# Fitting an antibody Fv to an autophagy-related protein

A binder at this site on an autophagy-related protein faced a mixed chemical problem: covering nonpolar side chains between helices and strands while accommodating the charged residues around them. Candidates were made in turn by mutating the baseline, the best antibody Fv so far. All structures and changes in binding came from computational prediction, and none was observed experimentally.

Target sequence: MFFQFKEEHSFEQRKAEATKIRQRFNNRIPIICERAEKSNLPEIDKKKYLVPYDLTIGQFVYVIRKRIHLPAEKAIFIFVNDILPPTAASMSSIYEEHKDEDGFLYVLYSSENTFGDATVDIASLPGVIELNE

Starting Fv: VH: QVQLVQSGAEVKKPGASVKVSCKASGYRYTSSQIEWVRQAPRQGLEWMGEIDMLNGKTRLNQKFKDRVTMTRDTSTSTVYMELSSLRSEDTAVYYCAREDFEKGLYYWGQGTLVTVSS VL: DIVMTQTPLSLSVTPGQPASISCRSSQSLDSIWTNSWLYWYLHKPGQPPQLLIYEGTNRSSGVPDRFSGSGSGTDFTLKISRVEAEDVGVYYCMQAHDDPFTFGGGTKVEIK

In silico complex, binder last:
């Protein structure tokens, strides 16, 4: 998975900063959220989030929709390590399982529910978020 | 409304201890960490340390590490700062504070005047 | 400990005129997460300190836009574009880059 944040900053810088953030804000999850390269969704202007421990994936998707001004009829999908996480999962549980070695949680958003060679059959993915409301 | 309510003013003699309480309302968008900051008369601000309401861990300014103890009681949402072996230079207003990340605010207690005099 | 040095120690300002306060740190406060781990407070007698600027450049909620923070590395500036009577007090910078968090010595702003 490609993240511009990783290209812009060394691993040592990212690890040092994430460690400091987690120490200072130990009940928050530091997230880097970027658009998937092949997505036709608007690019997000704010990529860095510090969210409550108990915020759910579904609630985070709502935050992203608001930030990119996505109309209710447009689909959006959130990927963590090439997986669609369950909408009811807490960010803290996702963080513990999927955090990067640097200590940030990396999240991609896309208009498509598949993700290259790392994707599994879409029918088997938990937490597909329906955005037609 | 976010509020941090501190215990009342205290007068102490040198060598005594003081324990200041700070009752904090929980908010979804606030830090679980409570900061303690003091200001002596006609002096600047000084960070004493912090305590995490959820896990009880502390980070203390090394200047005070041997004299300060911070504790919390989660059932009452209250933190305590105890400063021992008081000296006249410990005369100050002691504040507790808590960050609201979303609004970029700190919520401050009303302050507790501790006077150390012989 | 990171030493925070503020200049000037005091300012006497005609109402409506700009004011500028400098803060230097003994080491970099830069961040890849935010602009910097630098904060500006206003402390008025009889009140708790009021956060004006957080993380280098962000205005705290309710702070007028005549206040702005700038700078990076070790050099930071708080500007007040038009000083008003309610802006009187002592201004402090603070770093939260390393423990212990440390404050500058303060800058007293008053109206002449």
């Amino acid at each position: 998975m490609f993240f511009q944040f990783k290209e812009e900053h060394s691993f040592e810088q990212r690890k040092a900063e994430a460690t400091k953030i987690r120490q200072r804000f130990n009940n928050r999850i530091p997230i880097i959220c970027e658009r998937a390269e092949k997505s036709n969704l608007p690019e997000i202007d704010k990529k860095k989030y510090l969210v409550p421990y108990d915020l759910t994936i579904g609630q985070f998707v709502y935050v992203i929709r608001k930030r990119i001004h996505l109309p209710a009829e447009k689909a959006i999908f959130i990927f963590v390590n090439d997986i669609l996480p369950p909408t009811a999962a807490s960010m803290s549980s996702i963080y513990e399982e999927h955090k990067d070695e640097d200590g940030f949680l990396y999240v991609l958003y896309s208009s498509e529910n598949t993700f290259g060679d790392a994707t599994v059959d879409i029918a088997s993915l938990p937490g597909v978020i329906e955005l037609n409301e | 409304q976010v509020q941090l309510v501190q215990s009342g003013a205290e007068v102490k003699k040198p060598g005594a201890s003081v324990k200041v309480s700070c009752k904090a309302s929980g908010y979804r968008y606030t830090s679980s960490q409570i900061e303690w900051v003091r200001q002596a008369p006609r002096q600047g601000l000084e960070w004493m340390g912090e305590i995490d309401m959820l896990n009880g861990k502390t980070r203390l300014n090394q200047k005070f590490k041997d004299r300060v103890t911070m504790t919390r009681d989660t059932s009452t949402s209250t933190v305590y700062m105890e400063l021992s072996s008081l000296r006249s230079e410990d005369t100050a207003v002691y504040y507790c504070a808590r960050e609201d990340f979303e609004k970029g605010l700190y919520y401050w207690g009303q302050g507790t005047l501790v006077t150390v005099s012989s | 400990d990171i030493v925070m040095t503020q200049t000037p120690l005091s300012l006497s300002v005609t109402p409506g005129q700009p004011a500028s306060i400098s803060c230097r740190s003994s080491q970099s406060l830069d961040s890849i997460w935010t602009n910097s781990w630098l904060y500006w407070y206003l402390h008025k007698p009889g009140q708790p300190p009021q956060l004006l600027i957080y993380e280098g450049t962000n205005r705290s909620s309710g702070v007028p836009d005549r206040f702005s923070g700038s700078g990076s590395g070790t050099d930071f500036t708080l500007k007040i574009s038009r000083v008003e009577a309610e802006d009187v007090g002592v201004y402090y910078c603070m770093q939260a880059h390393d423990d212990p968090f440390t404050f500058g010595g303060g800058t007293k702003v008053e109206i002449k």

Numbering is sequential along each chain and follows no antibody scheme. Binder residues are labelled VH or VL, and unlabelled residues belong to the target.

## 1. VH p.Arg28Asp, VH p.Asp52Thr, VL p.Trp33Tyr

VH Arg28 grazed Gln59, and VH Asp52 hydrogen-bonded to Asn26. VL Trp33, in CDR-L1, occupied a pocket formed by target Glu17, Ile21, Pro30, Ile32, Lys48, Tyr49, Leu50 and Phe104, with its backbone bonded to Lys48. The three mutations were predicted to weaken binding greatly.

VH Asp28 had no steady partner, while VH Thr52 kept the bond. VL Tyr33 stopped packing against Leu50 and hydrogen-bonded to the backbone of Ile31, Tyr49 and Leu50. Burying a hydroxyl may have cost more than those bonds repaid, but this was not isolated.

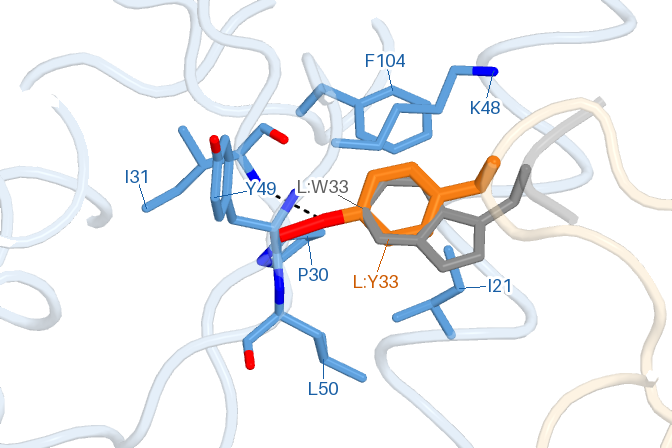
VL p.Trp33Tyr, with the old side chain gray, the new one orange, and target residues including Ile21, Leu50 and Phe104 blue. In every panel, a dashed line is a polar contact in that particular model; the text counts only contacts that most of the models share.

## 2. VH p.Gln33His, VH p.Leu54Ser, VL p.Ile32Ser

VH Gln33 hydrogen-bonded to the backbone of Gln23 and Arg24, and VH Leu54 had no consistent contact. VL Ile32 lay against Phe5, His9, Gln13, Arg14 and Glu17. Predicted binding was sharply reduced.

VH His33 bonded to Asn26 instead, and VH Ser54 stayed unengaged. VL Ser32 retained backbone bonds to Glu17 and Lys48 but packed only against His9, suggesting that serine was too small for this largely helical patch.

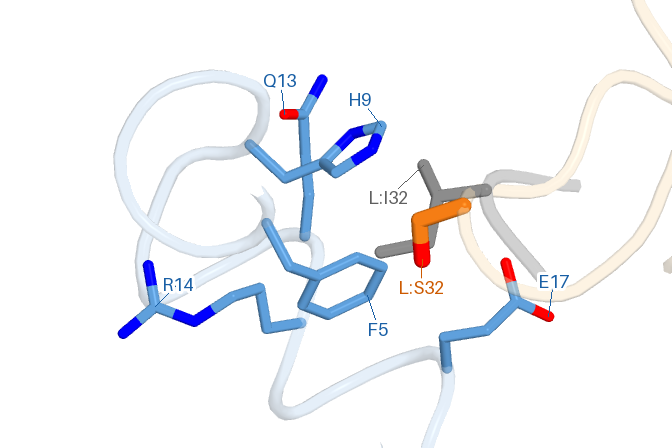
VL p.Ile32Ser beside target Phe5, His9, Gln13, Arg14 and Glu17.

## 3. VL p.Thr34Ile

VL Thr34, next to the pocket tryptophan, made no stable contact with the target. Its replacement alone was predicted to be highly damaging.

VL Ile34 brushed Lys48, and VL Trp37 lost its packing against Ile21. The larger side chain may have disturbed a loop carrying two tryptophans, although the contacts hardly explained so large a penalty.

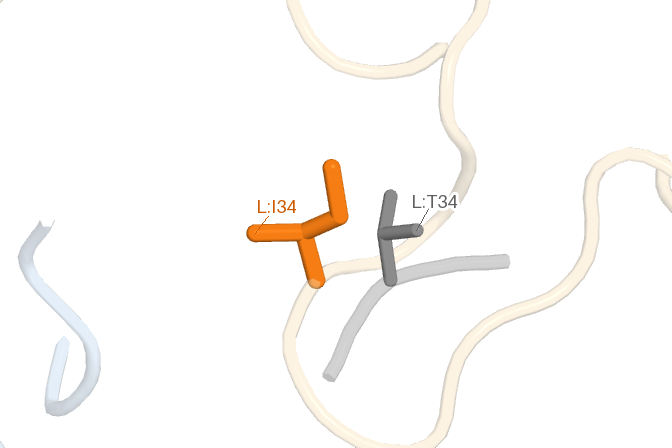
VL p.Thr34Ile, with no target residue near enough to draw.

## 4. VL p.Trp33Ile

This mutation replaced the pocket-filling indole with a branched aliphatic group. It was expected to hurt badly.

VL Ile33 reached only Ile21, Phe104 and Leu131. Hydrogen bonds also disappeared between its backbone and Lys48, VH Ser32 and Asn27, VH Gln33 and Arg24, and VL Trp37 and Glu17. Hydrophobicity alone was apparently insufficient, and the pocket probably needed the breadth of a ring.

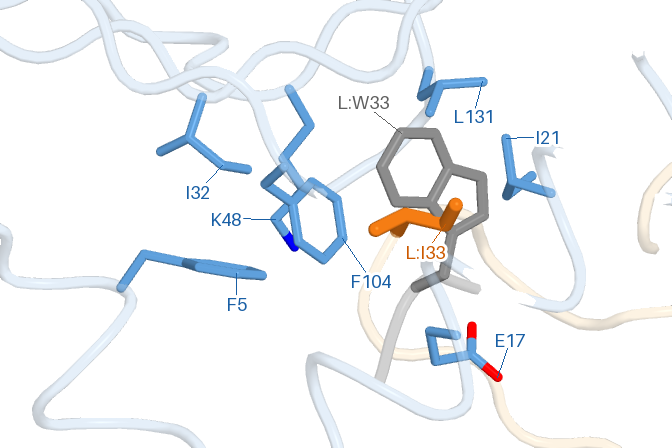
VL p.Trp33Ile among target residues including Ile21, Phe104 and Leu131.

## 5. VH p.Thr30Trp, VH p.Asp52Gln, VL p.Trp33Tyr

VH Thr30 skimmed target Asn27 and Arg28, VH Asp52 bonded to Asn26, and VL Trp33 filled the pocket. This combination was predicted to be severely damaging.

No reliable pose emerged, so new contacts could not be assigned. The tyrosine shared with candidate 1 was a suspect, but it had company both times.

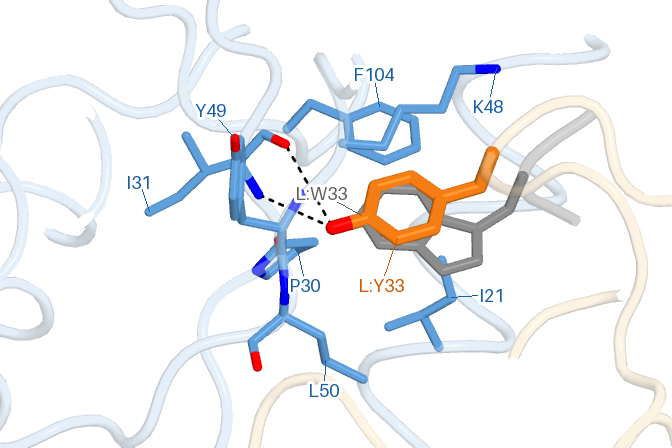
VL p.Trp33Tyr with target residues including Pro30, Ile31, Tyr49 and Leu50.

## 6. VH p.Ser32Gly, VH p.Gln33Asn, VL p.Trp37Tyr

In CDR-H1, VH Ser32 hydrogen-bonded to Asn27, and VH Gln33 to the Gln23 and Arg24 backbone. VL Trp37 bonded to Glu17 and covered Lys20, Ile21 and Phe25. Together the mutations were predicted to weaken binding.

VH Gly32 lost contact, and the shorter VH Asn33 only grazed Arg24. VL Tyr37 bonded to and packed against Glu17 alone. Either the missing VH bonds or the reduced packing could have contributed.

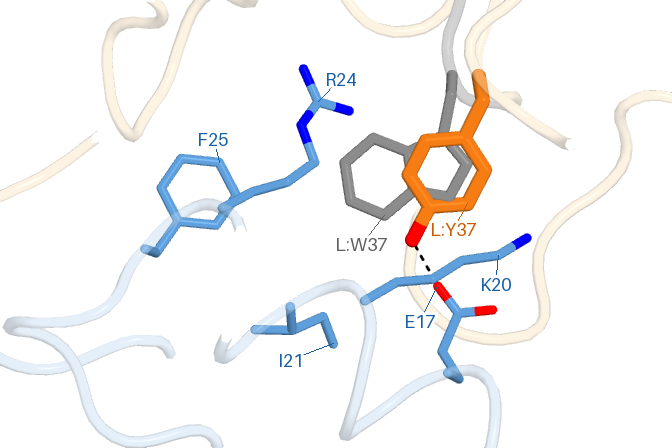
VL p.Trp37Tyr facing target Glu17, Lys20, Ile21, Arg24 and Phe25.

## 7. VH p.Arg28Val, VH p.Phe101Met, VL p.Ile32Gln

VH Arg28 lightly touched Gln59, VH Phe101 in CDR-H3 rested on target Phe25 and Arg28, and VL Ile32 covered the helical patch. Predicted binding was greatly reduced.

The Fv could not be placed with confidence. A polar amide may have been a poor substitute for VL Ile32, but there were no dependable contacts to support that reading.

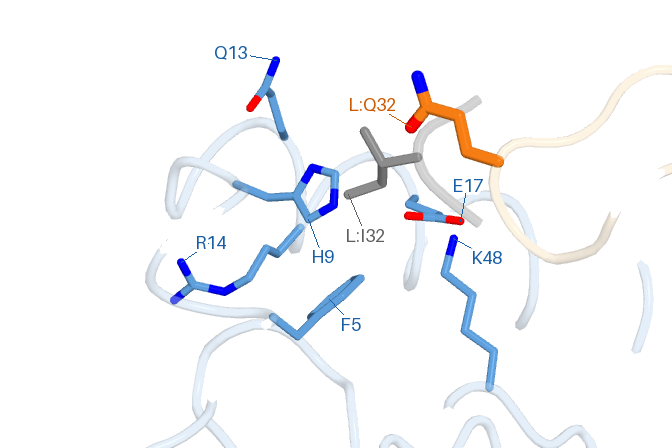
VL p.Ile32Gln near target residues including Phe5, His9, Glu17 and Lys48.

## 8. VH p.Ser31Asn, VH p.Glu99Met, VL p.Ile32Phe

VH Ser31 just reached Asn27, VH Glu99 grazed Arg24 and Phe25, and VL Ile32 sat on the helical patch. These mutations were expected to hurt.

VH Asn31 brushed Phe25 and Asn27, VH Met99 packed against Phe25, and VH Thr30 gained a backbone bond to Asn27. However, VL Phe32 lost Phe5, Arg14 and the backbone bond to Glu17, while VL Trp37 left Ile21. A rigid ring probably fitted the patch less well than isoleucine.

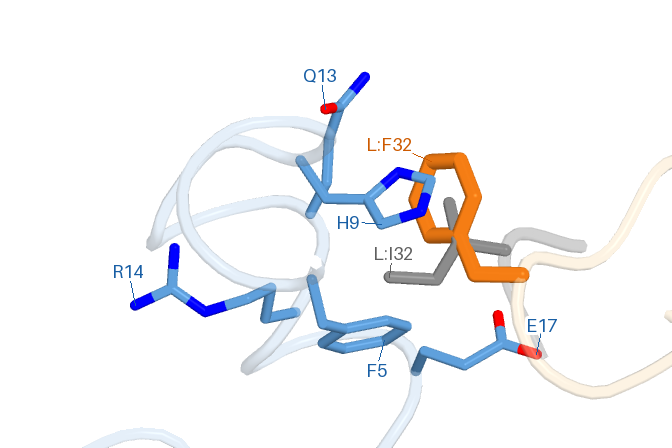
VL p.Ile32Phe alongside target Phe5, His9, Gln13, Arg14 and Glu17.

## 9. VL p.Trp33Glu

Glutamate replaced the indole that lay among Ile21, Leu50, Phe104 and their neighbours. This single mutation was predicted to weaken binding drastically.

The modelled complex had no trustworthy pose. Stripping water from a carboxylate to place it in a largely nonpolar pocket, beside Glu17, was probably too costly even with Lys48 nearby.

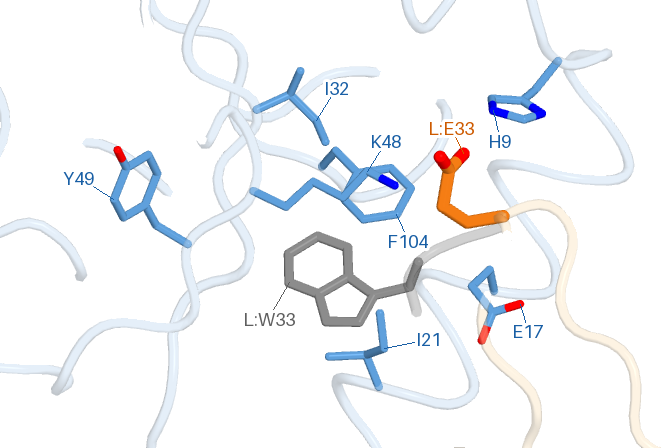
VL p.Trp33Glu overlaid on the baseline pose, with target residues including Glu17, Ile21, Lys48 and Phe104.

## 10. VH p.Phe101Pro, VL p.Trp33Phe, VL p.Trp37Tyr

VH Phe101 contacted target Phe25 and Arg28, VL Trp33 held the pocket, and VL Trp37 spanned Glu17, Lys20, Ile21 and Phe25. The set was predicted to be advantageous, and all three mutations entered the baseline.

VH Pro101 kept both partners. VL Phe33 retained the pocket contacts except for Tyr49 and the backbone bond to Lys48. VL Tyr37 bonded to Glu17 and packed against it and Lys20, while VH Glu99 gained packing against Phe25. A compact, wholly nonpolar ring may have suited the pocket, although no mutation could be credited individually.

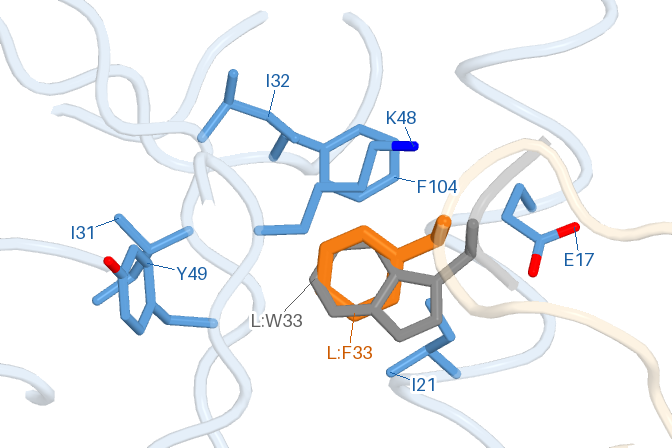
VL p.Trp33Phe amid target residues including Glu17, Ile21, Ile32 and Phe104.

## 11. VH p.Asp52Ser, VH p.Arg59Trp, VH p.Glu99Val

In the new baseline, VH Asp52 bonded to Asn26, and VH Arg59 lay against Gln23, close to the similarly charged Arg24. VH Glu99 formed a salt bridge with Arg24 and touched Phe25. Predicted binding was much reduced.

VH Ser52 kept its bond, VH Trp59 covered Gln23 and Asn26, and VH Val99 retained Phe25. The salt bridge was gone, VH Arg98 approached target Arg28, and VL Tyr37 lost Lys20. Poorer charge pairing plausibly outweighed the added contacts.

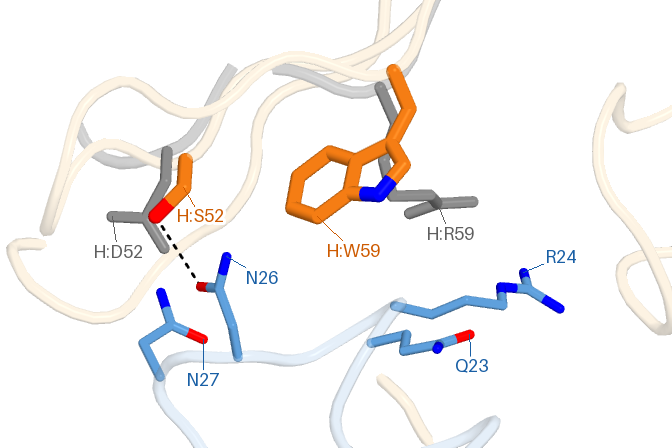
VH p.Arg59Trp and VH p.Asp52Ser near target Gln23, Arg24, Asn26 and Asn27, with the baseline overlaid on the candidate's pose.

## 12. VH p.Glu50Leu, VH p.Arg59Leu, VL p.Phe33Val

In CDR-H2, VH Glu50 grazed Gln23 and VH Arg59 packed against it, while VL Phe33 occupied the pocket. The candidate was predicted to be damaging.

Neither leucine held a contact, and VL Val33 kept only Glu17, Ile21 and Phe104. VH Asn55 replaced VH Asp52 as the partner of Asn26, and VH Ser31 engaged Arg24 and Phe25. As in candidate 4, an underfilled pocket was a likely contributor.

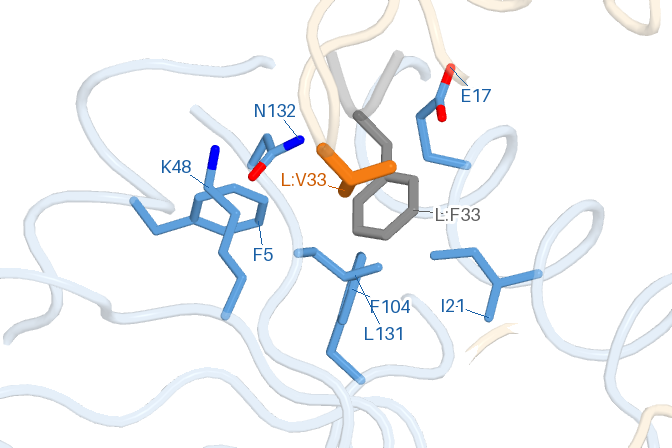
VL p.Phe33Val with target residues including Glu17, Ile21, Lys48 and Phe104.

## 13. VL p.Ile32Thr, VL p.Tyr37Ile, VL p.Asp98Thr

VL Ile32 covered the helical patch, VL Tyr37 engaged Glu17 and Lys20, and VL Asp98 in CDR-L3 lay just within reach of Lys20. These changes were expected to hurt severely.

The pose was too uncertain to interpret. Chemically, the set removed nonpolar surface, a hydrogen-bond donor to Glu17 and a negative charge near Lys20, any of which might have mattered.

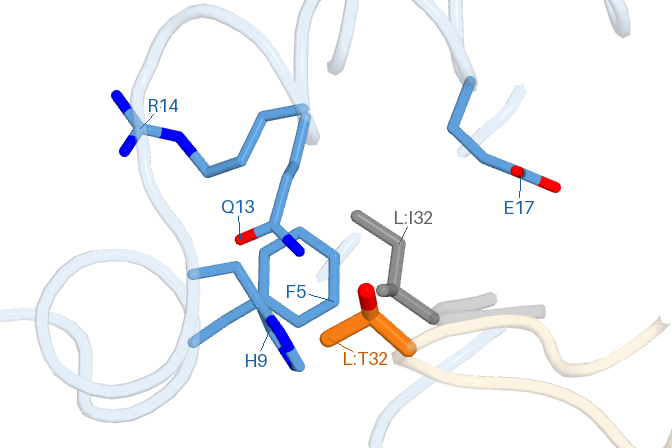
VL p.Ile32Thr overlaid on the baseline pose, beside target Phe5, His9, Gln13, Arg14 and Glu17.

## 14. VH p.Tyr29Asp, VH p.Glu50Phe, VL p.Ser31Asp

VH Tyr29 skimmed target Asn27 and Arg28, VH Glu50 brushed Gln23, and VL Ser31 hydrogen-bonded to Glu17. The mutations were predicted to weaken binding substantially.

VH Asp29 made a backbone bond to target Arg28, and VH Phe50 found no steady partner. VL Asp31 put a negative charge beside Glu17. Despite some gains elsewhere, VL Ile32 lost its bond to Lys48 and VL Phe33 lost Pro30, suggesting that repulsion had shifted CDR-L1.

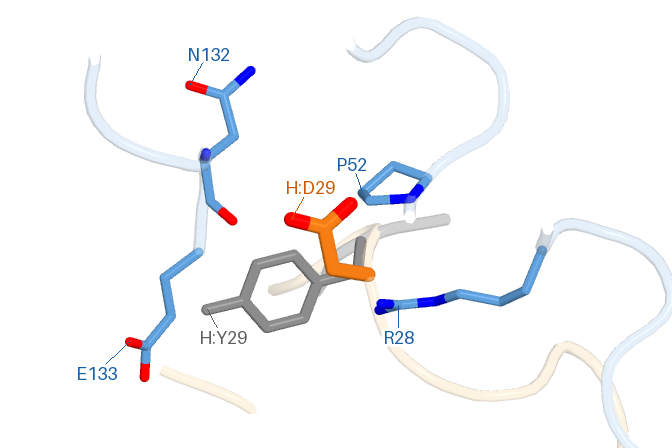
VH p.Tyr29Asp near target Arg28, Pro52, Asn132 and Glu133.

## 15. VL p.Thr34Ile

VL Thr34 still lacked a steady contact, but its loop now carried VL Phe33 and VL Tyr37. The mutation was predicted to strengthen binding and joined the baseline.

VL Ile34 lightly touched Ile21, while VH Glu99 lost its packing against Phe25. These contacts explained little. The same mutation had been predicted to be highly damaging in candidate 3, so its effect depended on context, perhaps because the smaller neighbouring rings left room for isoleucine.

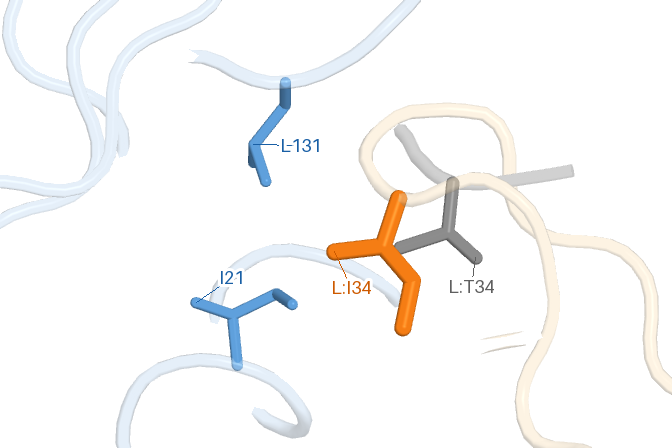
VL p.Thr34Ile beside target Ile21 and Leu131.

## 16. VH p.Tyr106Gln

VH Tyr106, in CDR-H3, made only glancing contact with Arg24. With glutamine there, predicted binding was reduced, and the baseline stood.

VH Gln106 had no stable partner. VH Tyr29 lost its backbone bond to target Arg28, and VH Gln33 traded packing against Asn26 for a bond to the Arg24 backbone. The tyrosine may have helped position the surrounding loops.

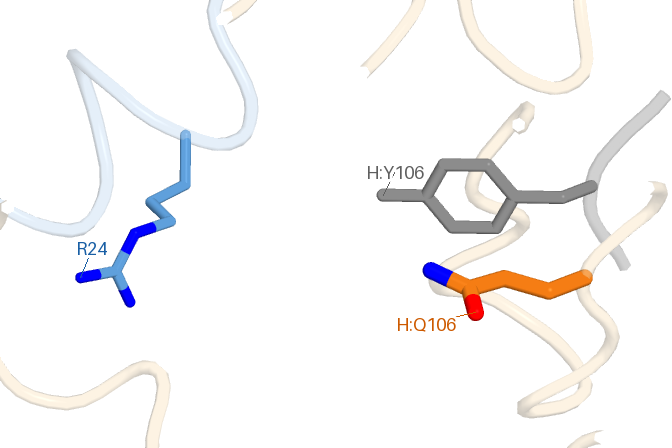
VH p.Tyr106Gln near target Arg24.

## The resulting design

Candidate 15 was the best overall, combining VH p.Phe101Pro, VL p.Trp33Phe, VL p.Thr34Ile and VL p.Trp37Tyr. Its predicted binding was greatly improved over the start, and its interface was modelled with confidence.

Final Fv: VH: QVQLVQSGAEVKKPGASVKVSCKASGYRYTSSQIEWVRQAPRQGLEWMGEIDMLNGKTRLNQKFKDRVTMTRDTSTSTVYMELSSLRSEDTAVYYCAREDPEKGLYYWGQGTLVTVSS VL: DIVMTQTPLSLSVTPGQPASISCRSSQSLDSIFINSYLYWYLHKPGQPPQLLIYEGTNRSSGVPDRFSGSGSGTDFTLKISRVEAEDVGVYYCMQAHDDPFTFGGGTKVEIK

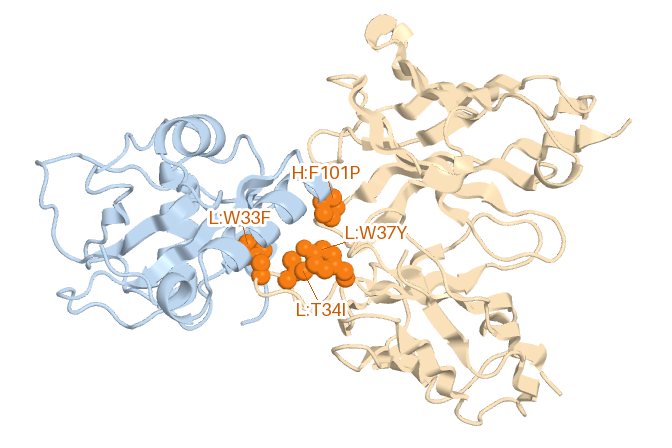
The whole final complex, with the target pale blue, the Fv pale orange and side chains that differ from the start as orange spheres.

## What the predictions favored

The predictions favored an interface anchored by CDR-L1, with a hydrophobic aromatic ring at VL position 33 in the Ile21, Leu50 and Phe104 pocket, and VL Ile32 on the adjacent helical patch. VL Phe33 was preferred in combination with VL Tyr37 and VH Pro101, which lay against Phe25. VL Ile34 helped only on that background.

Around this core, the favored side chains complemented the target's polar groups. VL Ser31 and VL Tyr37 offered hydroxyls to Glu17, VL His97 and VL Asp98 met Lys20, VH Glu99 paired with Arg24 while VL Phe101 packed against it, and VH Arg28 paired with Asp54. VH Gln33 and VH Asp52 hydrogen-bonded to Gln23 and Asn26, respectively.

The clearest things to avoid were a smaller aliphatic or acidic residue in the pocket. Combined mutations also argued, less directly, against tyrosine there, polar or aromatic replacements for VL Ile32, a negative charge beside Glu17, and loss of the acidic partners of Lys20 and Arg24.